Designing a minibinder against the ribosomal protein bS18-alanine N-acetyltransferase of Rhodospirillales

The binder covers a continuous stretch of the target's surface with two different characters. One end, formed by a helix and the loop after it, is mostly greasy. The other, built largely from strands, is studded with acidic residues, with a few arginines among them. The target is an enzyme that acetylates the N-terminal alanine of a ribosomal protein, and the chain shown may be one domain of it. The binder is a small helical protein of 71 residues. All structures and outcomes here come from a prediction model; nothing was tested at the bench.

Target sequence: MTTIIDATPAHAGVIAALHEMSFDASGDHWDEKSVAEILAMPGAFGLLIDIDGQPAGFILARLAADEAEIISIGIVEQARRQGLASDLLAAVRQRVQAKESRHLFLEVATDNSGAEAFYVSHGFKACGRRKDYYRRKNGRVDALVMRLEPVD
Starting binder sequence: SARKFKTNAEKVAYLDELVEELRAGADHADVRQKQRDFARVNSLPKPVAGIMKRRFFRQIADEIAEGIRVR

Computed backbone of the complex, before any changes:
Amino acid sequence: MTTIIDATPAHAGVIAALHEMSFDASGDHWDEKSVAEILAMPGAFGLLIDIDGQPAGFILARLAADEAEIISIGIVEQARRQGLASDLLAAVRQRVQAKESRHLFLEVATDNSGAEAFYVSHGFKACGRRKDYYRRKNGRVDALVMRLEPVD
Amino acid sequence: SARKFKTNAEKVAYLDELVEELRAGADHADVRQKQRDFARVNSLPKPVAGIMKRRFFRQIADEIAEGIRVR
């Protein structure tokens, strides 16, 4: 049984653990304090998704004026390719649409073609690029900025 | 007070206001100077600063890198 819940400040540690389990390439880890600081930002929110009571993924997002941004999304490896990322994204889109039309933005590493393909399949389009944005062991990688137009 | 803010929430709100000025067509050089002045006396936690940089960069072209101070 798949369940999505709103994150509270008490979930900062769970999100930090899920973040660590979801990302192993960059060496950039968000600890509990960092997640708590993100969740305390004006307009920030998080969602958790679990399968049979076990945490499987998270999404962090932020609303500002008529814009929204996906800060981070992660699914633990053993739970991938079961539509959980799509479920989290749909839940964020409902929040973004609930009161106002908003542009939804995200940034993805250009060496992450799987994530890029995932966002393209959900209607995201490239709208910018940041040179040498992400750290890797062998240098740096560009970020692709992507945008989803509001749907009515 | 307006120039040096007491809380992270106030700092984020100010930076969001600068983004809104850019979106409304304010002169990029003027807003960039306000952002630099902010960064000289204010700091944000590293993950928060990174998020604000991402939003700011969407408004100002690629080379406008390091406006938001990392703590």
């Amino acid at each position: 049984m798949t369940t999505i819940i709103d994150a509270t400040p008490a979930h900062a540690g769970v999100i930090a653990a899920l973040h660590e389990m979801s990302f192993d390439a960059s060496g950039d880890h968000w600890d509990e304090k960092s997640v708590a600081e993100i969740l305390a930002m004006p307009g920030a929110f998080g969602l958790l998704i679990d399968i049979d009571g076990q945490p499987a993924g998270f999404i962090l997002a932020r609303l500002a004026a008529d814009e929204a941004e996906i800060i981070s999304i992660g699914i633990v490896e053993q739970a991938r390719r079961q539509g959980l990322a799509s479920d989290l994204l749909a839940a964020v889109r409902q929040r973004v649409q609930a009161k106002e039309s908003r542009h939804l933005f995200l940034e993805v590493a250009t060496d992450n073609s799987g994530a890029e393909a995932f966002y393209v399949s959900h209607g995201f389009k490239a709208c910018g690029r940041r040179k040498d944005y992400y750290r890797r062991k062998n240098g740096r990688v560009d970020a692709l900025v992507m945008r989803l137009e509001p749907v009515d | 007070s307006a120039r040096k803010f007491k809380t992270n929430a106030e700092k984020v709100a100010y930076l969001d206001e600068l983004v809104e000025e850019l979106r409304a067509g304010a002169d990029h050089a003027d807003v960039r100077q306000k952002q630099r002045d902010f960064a000289r006396v204010n700091s944000l936690p590293k993950p928060v600063a990174g998020i604000m940089k991402r939003r700011f960069f969407r408004q100002i072209a690629d080379e406008i890198a390091e406006g938001i101070r990392v703590r």

In the starting model, binder helix 1 lays A9 and V12 against target M41 and P42, while its D16 pairs with target R62 and its R23 with target D66 and E67. Binder helix 3 does most of the remaining work. V48, I51 and M52 sit on the greasy end around target I38 and M41, and R54, R55 and R58 reach the acidic strands, where target E67, E69 and E107 lie. Each variant below is compared with the baseline, meaning the best design so far.

1. The first variant carried P45S, in the loop before helix 3, and Q59H, near the end of that helix. It is predicted to bind better, and it became the baseline. P45 had rested against target E37; S45 hydrogen-bonds to it instead. Q59 had made only slight contact with target E67, and H59 forms a hydrogen bond there. Binder R58 also exchanged a salt bridge with target E67 for one with E107. A likely reason is that both new side chains offer polar partners to acidic residues, though the two effects cannot be separated.

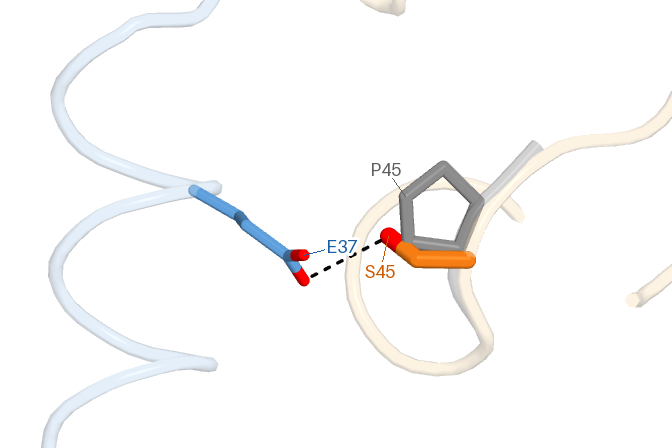
Close-up of P45S, with the old side chain in gray, the new one in orange and target residue E37 in blue. Each close-up shows one of several predicted models, with close polar atoms joined by dashes; only those that persist from model to model count as bonds in the text.

2. Next came K46R, R55I and R58H, all in helix 3. The model predicts a large loss in binding, so the baseline stayed. Residue 46 touches nothing steadily before or after. R55 had a salt bridge with target E67, despite sitting near the like-charged R62; I55 makes only faint contact with R62 and E69. H58 still lies against target E69 and F105 and hydrogen-bonds to E107, but R58's salt bridges to E69 and E107 are gone. The probable cause is lost positive charge facing an acidic surface.

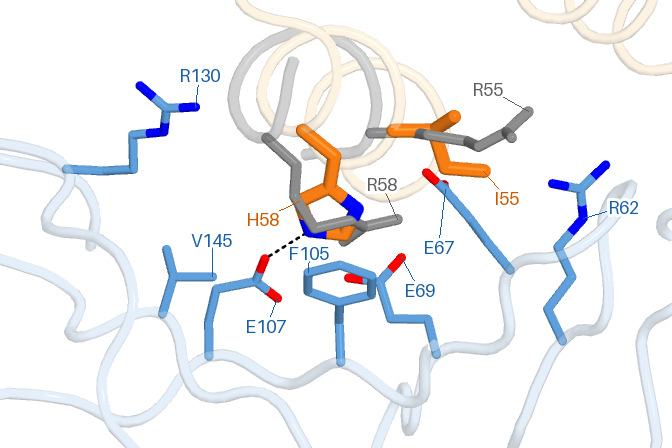
Close-up of R58H and R55I, with target residues R62, E67, E69, F105, E107, R130 and V145.

3. This variant combined D16M in helix 1 with R55A in helix 3. It is predicted to bind far worse, and the baseline was kept. D16 had paired with target R62, and R55 with target E67. The model gave no reliable placement for the variant, so its new contacts cannot be read. Both swaps remove a charge that had an opposite partner, which may be why the complex was no longer predicted with confidence.

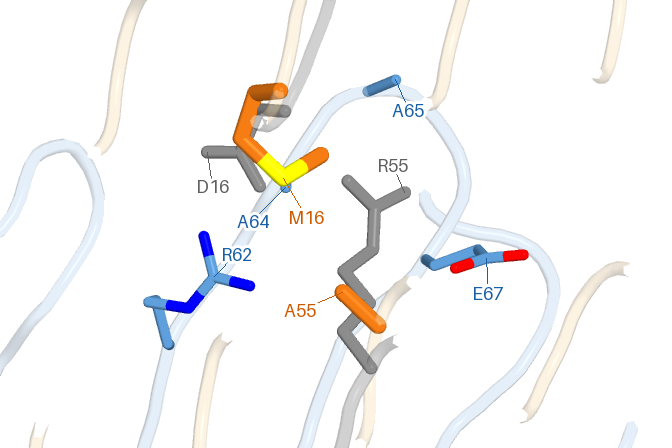
Close-up of R55A and D16M, with target residues R62, A64, A65 and E67.

4. Here A9Y in helix 1 joined I51L and R58Y in helix 3. Predicted binding was essentially unchanged, and the baseline stayed in place. Y9 extends from target P42 to M41 as well, and L51 keeps all of I51's contacts with target I38, M41 and I71. Y58 gives up the salt bridges to target E69 and E107 but hydrogen-bonds to E69 and lies against F105, E107 and V145. Tyrosine's mix of aromatic bulk and a polar hydroxyl may offset the lost charge, although any of the three swaps could be masking another.

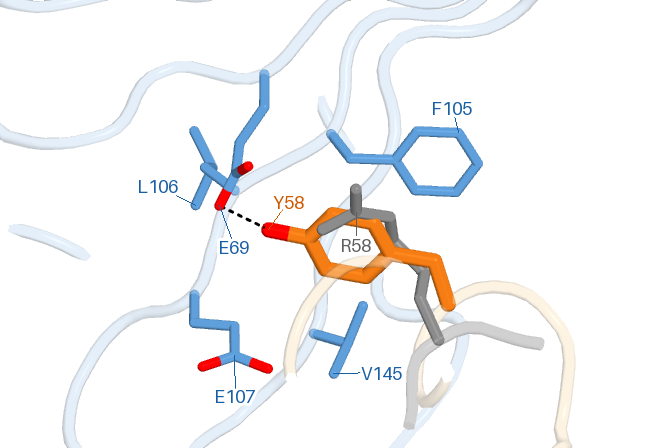
Close-up of R58Y, with target residues E69, F105, L106, E107 and V145.

5. V41L, in helix 2, was paired with F57R, in helix 3. The pair is predicted to improve binding and was carried forward as the baseline. Residue 41 has no steady contact with the target in either form. F57 had rested on target R130 and Y133, while R57 keeps only R130. Elsewhere, binder R55 regained contact with target A64 and R58 lost its salt bridge to E107. These contacts do not explain the gain.

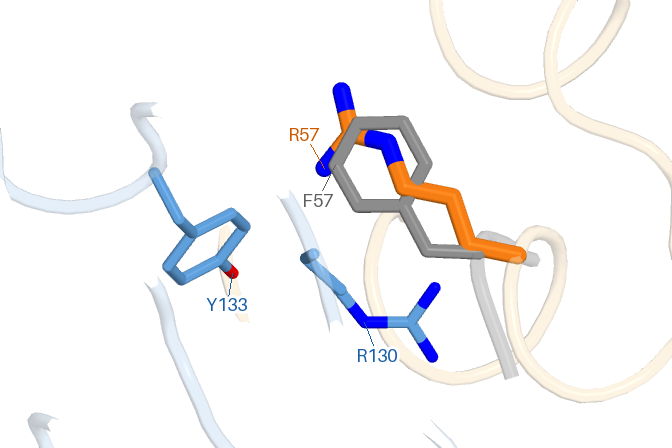
Close-up of F57R, with target residues R130 and Y133.

6. V12I in helix 1 was tried with R55E in helix 3. This variant is predicted to bind worse, leaving the baseline as it was. I12 still covers target M41 and P42, but neighboring A9 loses P42. E55 reverses the charge: it forms a salt bridge with target R62 but gives up the one R55 had with E67, along with its contact with A64. An acidic side chain probably suits this spot poorly because other target acids lie close by.

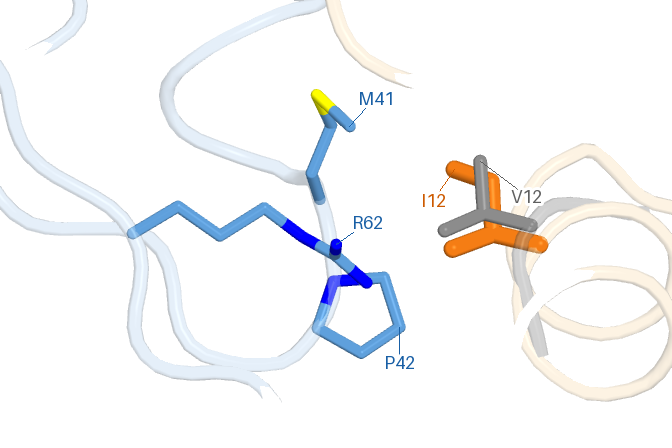
Close-up of V12I, with target residues M41, P42 and R62.

7. The swaps here were G50V and R55M, both in helix 3. Together they are predicted to impair binding, and the baseline did not change. V50 gains a contact with target W30, where G50 had none. M55 only grazes target R62, A64 and E67, so the salt bridge to E67 is lost, although binder R58 picks up one with that same residue. Methionine has length but no charge, which plausibly costs more than the new contact at W30 returns.

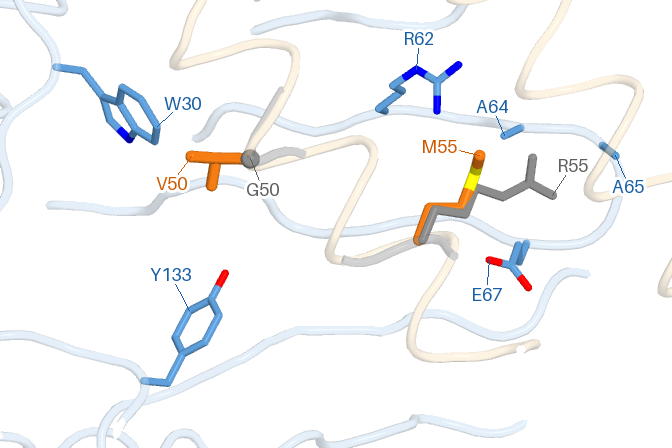
Close-up of R55M and G50V, with target residues W30, R62, A64, A65, E67 and Y133.

8. P47S, R55Y and H59N, all in helix 3, were swapped together. A large predicted loss followed, and the baseline held. P47 had covered target S34 and I38; S47 hydrogen-bonds to S34 but no longer covers I38. Y55 keeps target A64 without the salt bridge to E67. N59 retains the hydrogen bond to E67 but not the broader contact H59 made. Binder A9 and R23 also lost their contacts with target P42 and E67. The smaller or uncharged replacements appear to give up more contact than they gain.

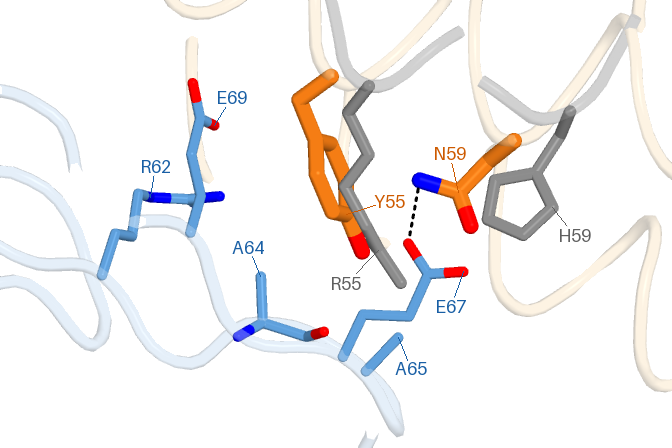
Close-up of R55Y and H59N, with target residues R62, A64, A65, E67 and E69.

9. S45P in the loop, P47V in helix 3 and E63D in helix 4 made up this variant. It is predicted to bind better and became the baseline. P45 restores the original proline, trading the hydrogen bond with target E37 for direct packing. V47 keeps target S34 and I38 and adds W30. Residue 63 has no steady contact either way. The extra greasy contact at W30 is a reasonable explanation, but the credit cannot be divided among the swaps.

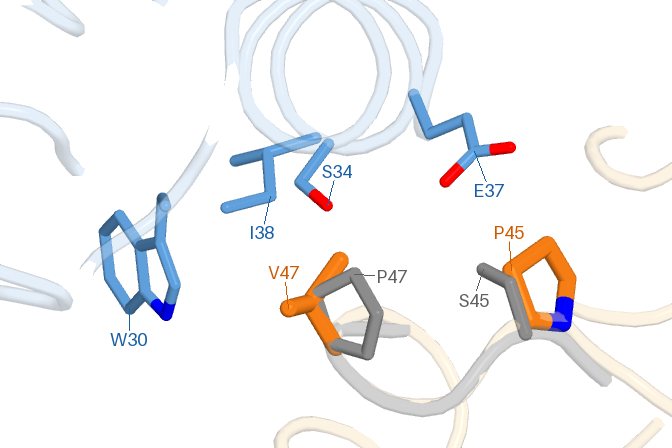
Close-up of P47V and S45P, with target residues W30, S34, E37 and I38.

10. V48I and R58L, both in helix 3, were introduced together. Binding is predicted to be far worse, and the baseline remained. I48 makes the same contacts with target E37 and M41 as V48 did. L58 still touches target F105 but loses V145 and the salt bridge to E69. Binder R23 and R54 gained salt bridges to target E67 and E107, evidently without compensating. Leucine leaves the acidic E69 without a charged partner at this position, a likely part of the problem.

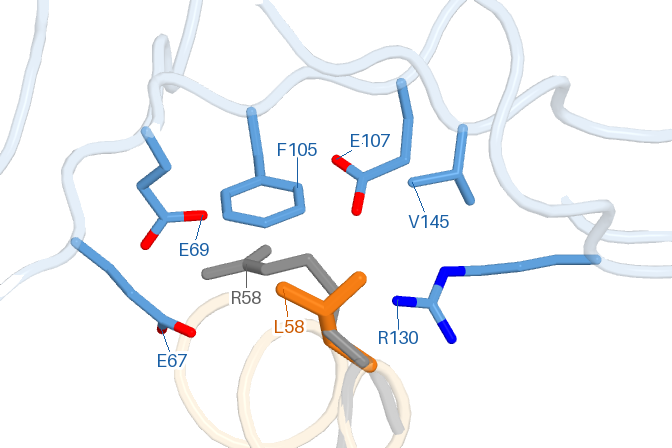
Close-up of R58L, with target residues E67, E69, F105, E107, R130 and V145.

11. This variant held A9L in helix 1 plus I51Y and R55M in helix 3. The model predicts much weaker binding, so the baseline was retained. L9 stays on target P42. Y51 keeps target M41 and I71 and reaches R62, with a hydrogen bond, and E69, but it leaves I38. M55 again loses the salt bridge to E67, and binder M52 comes away from target M41. The larger tyrosine may have disturbed the fit of its neighbors.

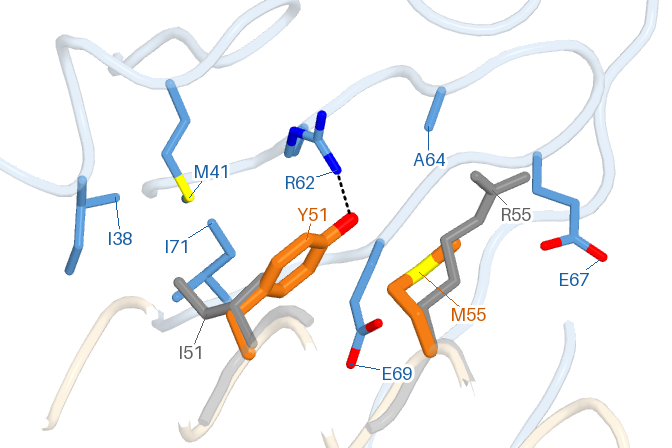
Close-up of I51Y and R55M, with target residues I38, M41, R62, A64, E67, E69 and I71.

12. E20K in helix 1 was combined with R58L in helix 3. The pair is predicted to bind far worse, and the baseline stood. K20 settles against target A65, which E20 had hardly reached, and binder R23 gains a salt bridge with target E67. L58 keeps both target F105 and V145, losing only the salt bridge to E69. That suggests greasy contact alone is not enough at position 58, although K20 may also have contributed.

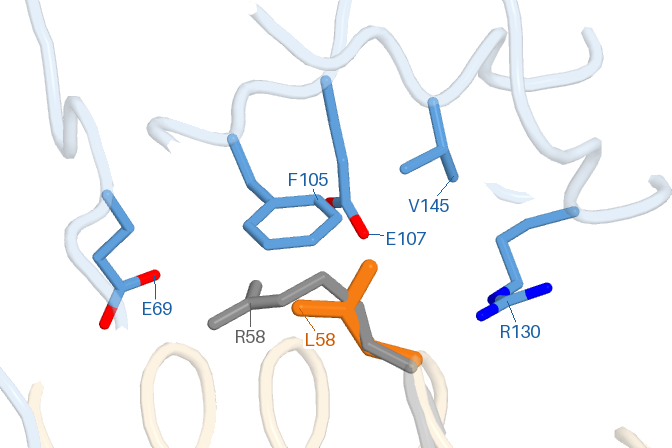
Close-up of R58L, with target residues E69, F105, E107, R130 and V145.

13. V12E in helix 1 was swapped along with R55Y and R57Q in helix 3. Predicted binding fell sharply, and the baseline was unchanged. The binder shifted on the target. E12 keeps M41 but loses P42, Y55 touches target A64 and E67 without a salt bridge, and Q57 hydrogen-bonds to target R130, which R57 had contacted through both its backbone and its side chain. Binder A9 and R23 lost contacts too. Placing a charge on the greasy M41 and P42 patch is one plausible cause.

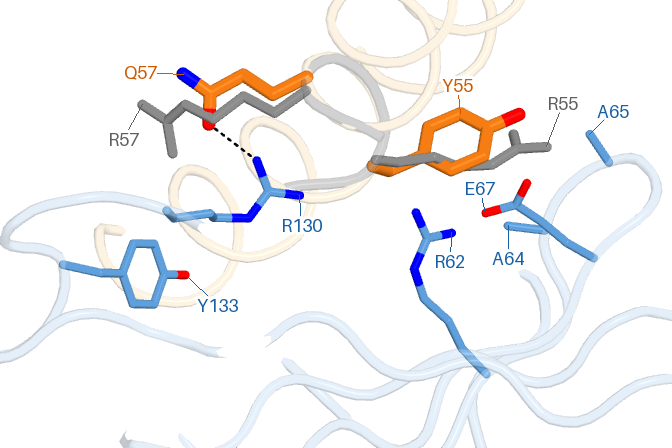
Close-up of R55Y and R57Q, with target residues R62, A64, A65, E67, R130 and Y133.

14. V12I in helix 1 and V48I in helix 3 were the only swaps here. They are predicted to impair binding severely, and the baseline was kept. I12 still meets target M41 and P42, and I48 still meets E37 and M41. Even so, the binder shifted and A9 lost target P42. The added bulk may not fit a closely packed patch, but the contacts alone do not account for so large a loss.

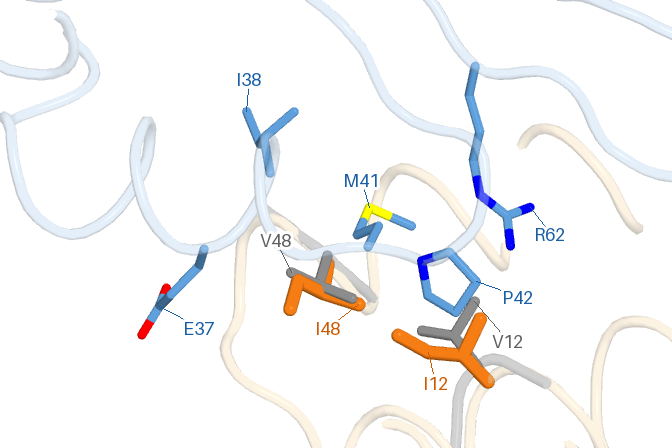
Close-up of V48I and V12I, with target residues E37, I38, M41, P42 and R62.

15. Three helix 3 swaps, I51L, R55M and R58L, were made at once. The result is predicted to bind far worse, and the baseline stayed. L51 reproduces I51's contacts with target I38, M41 and I71. M55 makes only light contact, and L58 keeps target F105 but not V145, so the salt bridges to E67 and E69 both vanish. Binder R54 gained a salt bridge with target E107 and a hydrogen bond to the backbone of I70. Losing two positive charges over an acidic surface is the likeliest reason.

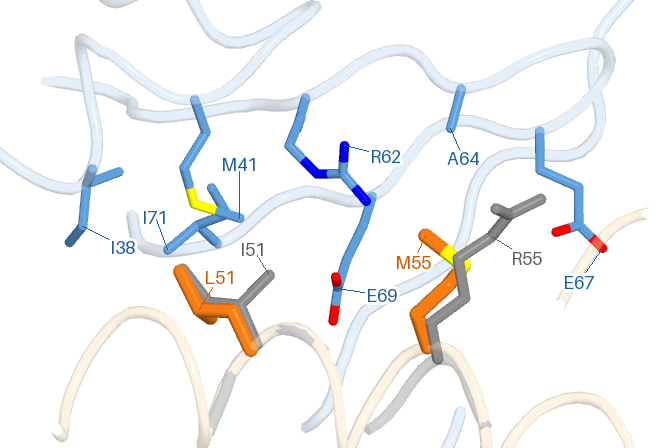
Close-up of I51L and R55M, with target residues I38, M41, R62, A64, E67, E69 and I71.

16. R23Y in helix 1 was made with M52D in helix 3. It is predicted to bind far worse, and the baseline was not replaced. R23 had formed a salt bridge with target D66 and lain against E67, while M52 had covered target M41. No dependable position was predicted for the variant, so its contacts cannot be compared. Removing a positive charge beside two acids and placing a negative one on a greasy residue would both be expected to hurt.

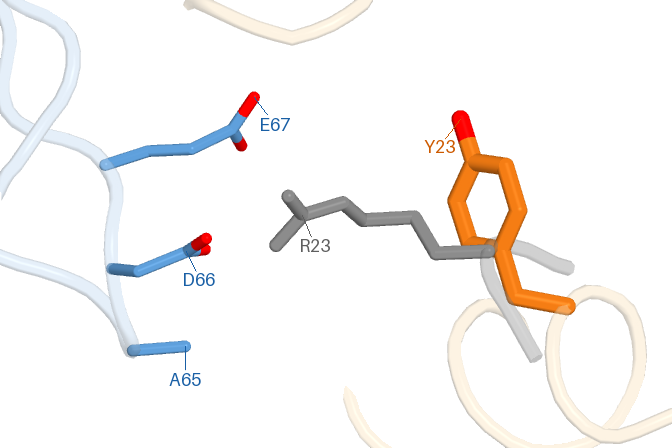
Close-up of R23Y, with the variant laid onto the earlier design's pose and target residues A65, D66 and E67.

The best design is therefore the one from variant 9. It differs from the start by V41L, P47V, F57R, Q59H and E63D, and is predicted to bind far better than the start did.

Final binder sequence: SARKFKTNAEKVAYLDELVEELRAGADHADVRQKQRDFARLNSLPKVVAGIMKRRFRRHIADDIAEGIRVR

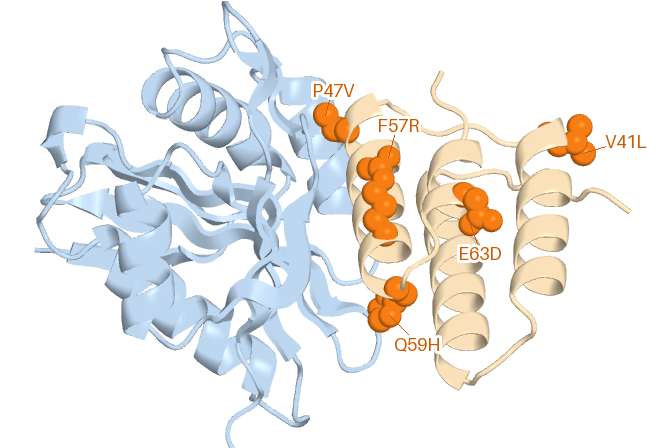
The whole final complex, with the target in pale blue, the binder in pale orange and the side chains that differ from the start as orange spheres.

What this target wants, as far as the predictions show, is a binder that matches its two-part surface. Over the acidic strands, they favor arginine. At position 55, beside target A64 and E67, isoleucine, alanine, glutamate, methionine and tyrosine all appeared only in variants that lost ground. Other swaps always came along, so the case is consistent rather than proven. Position 58 seems to need both bulk against target F105 and V145 and a polar or charged group for E69: leucine appeared only in large losses, while tyrosine was part of a variant that broke even. Keeping R23 near target D66 and E67, and D16 opposite target R62, is also favored, on the evidence of one combined variant each.

Over target I38, M41 and P42, the predictions favor greasy side chains of the right size. Valine is the safer choice at 12 and 48, since isoleucine at both, with nothing else changed, was costly. Leucine at 51 was tolerated in one combination. Charged residues at 12 and 52 appeared only in large losses. Valine at 47, reaching target W30, and histidine at 59, bonded to target E67, both came in with predicted gains; position 45 accepted either serine or proline in improving variants. Arginine at 57 also arrived with a gain, for reasons the contacts leave open.

The things to avoid are trading arginines for uncharged or acidic side chains over the acidic strands, putting charge on the greasy patch, and assuming that a preserved list of contacts means preserved binding.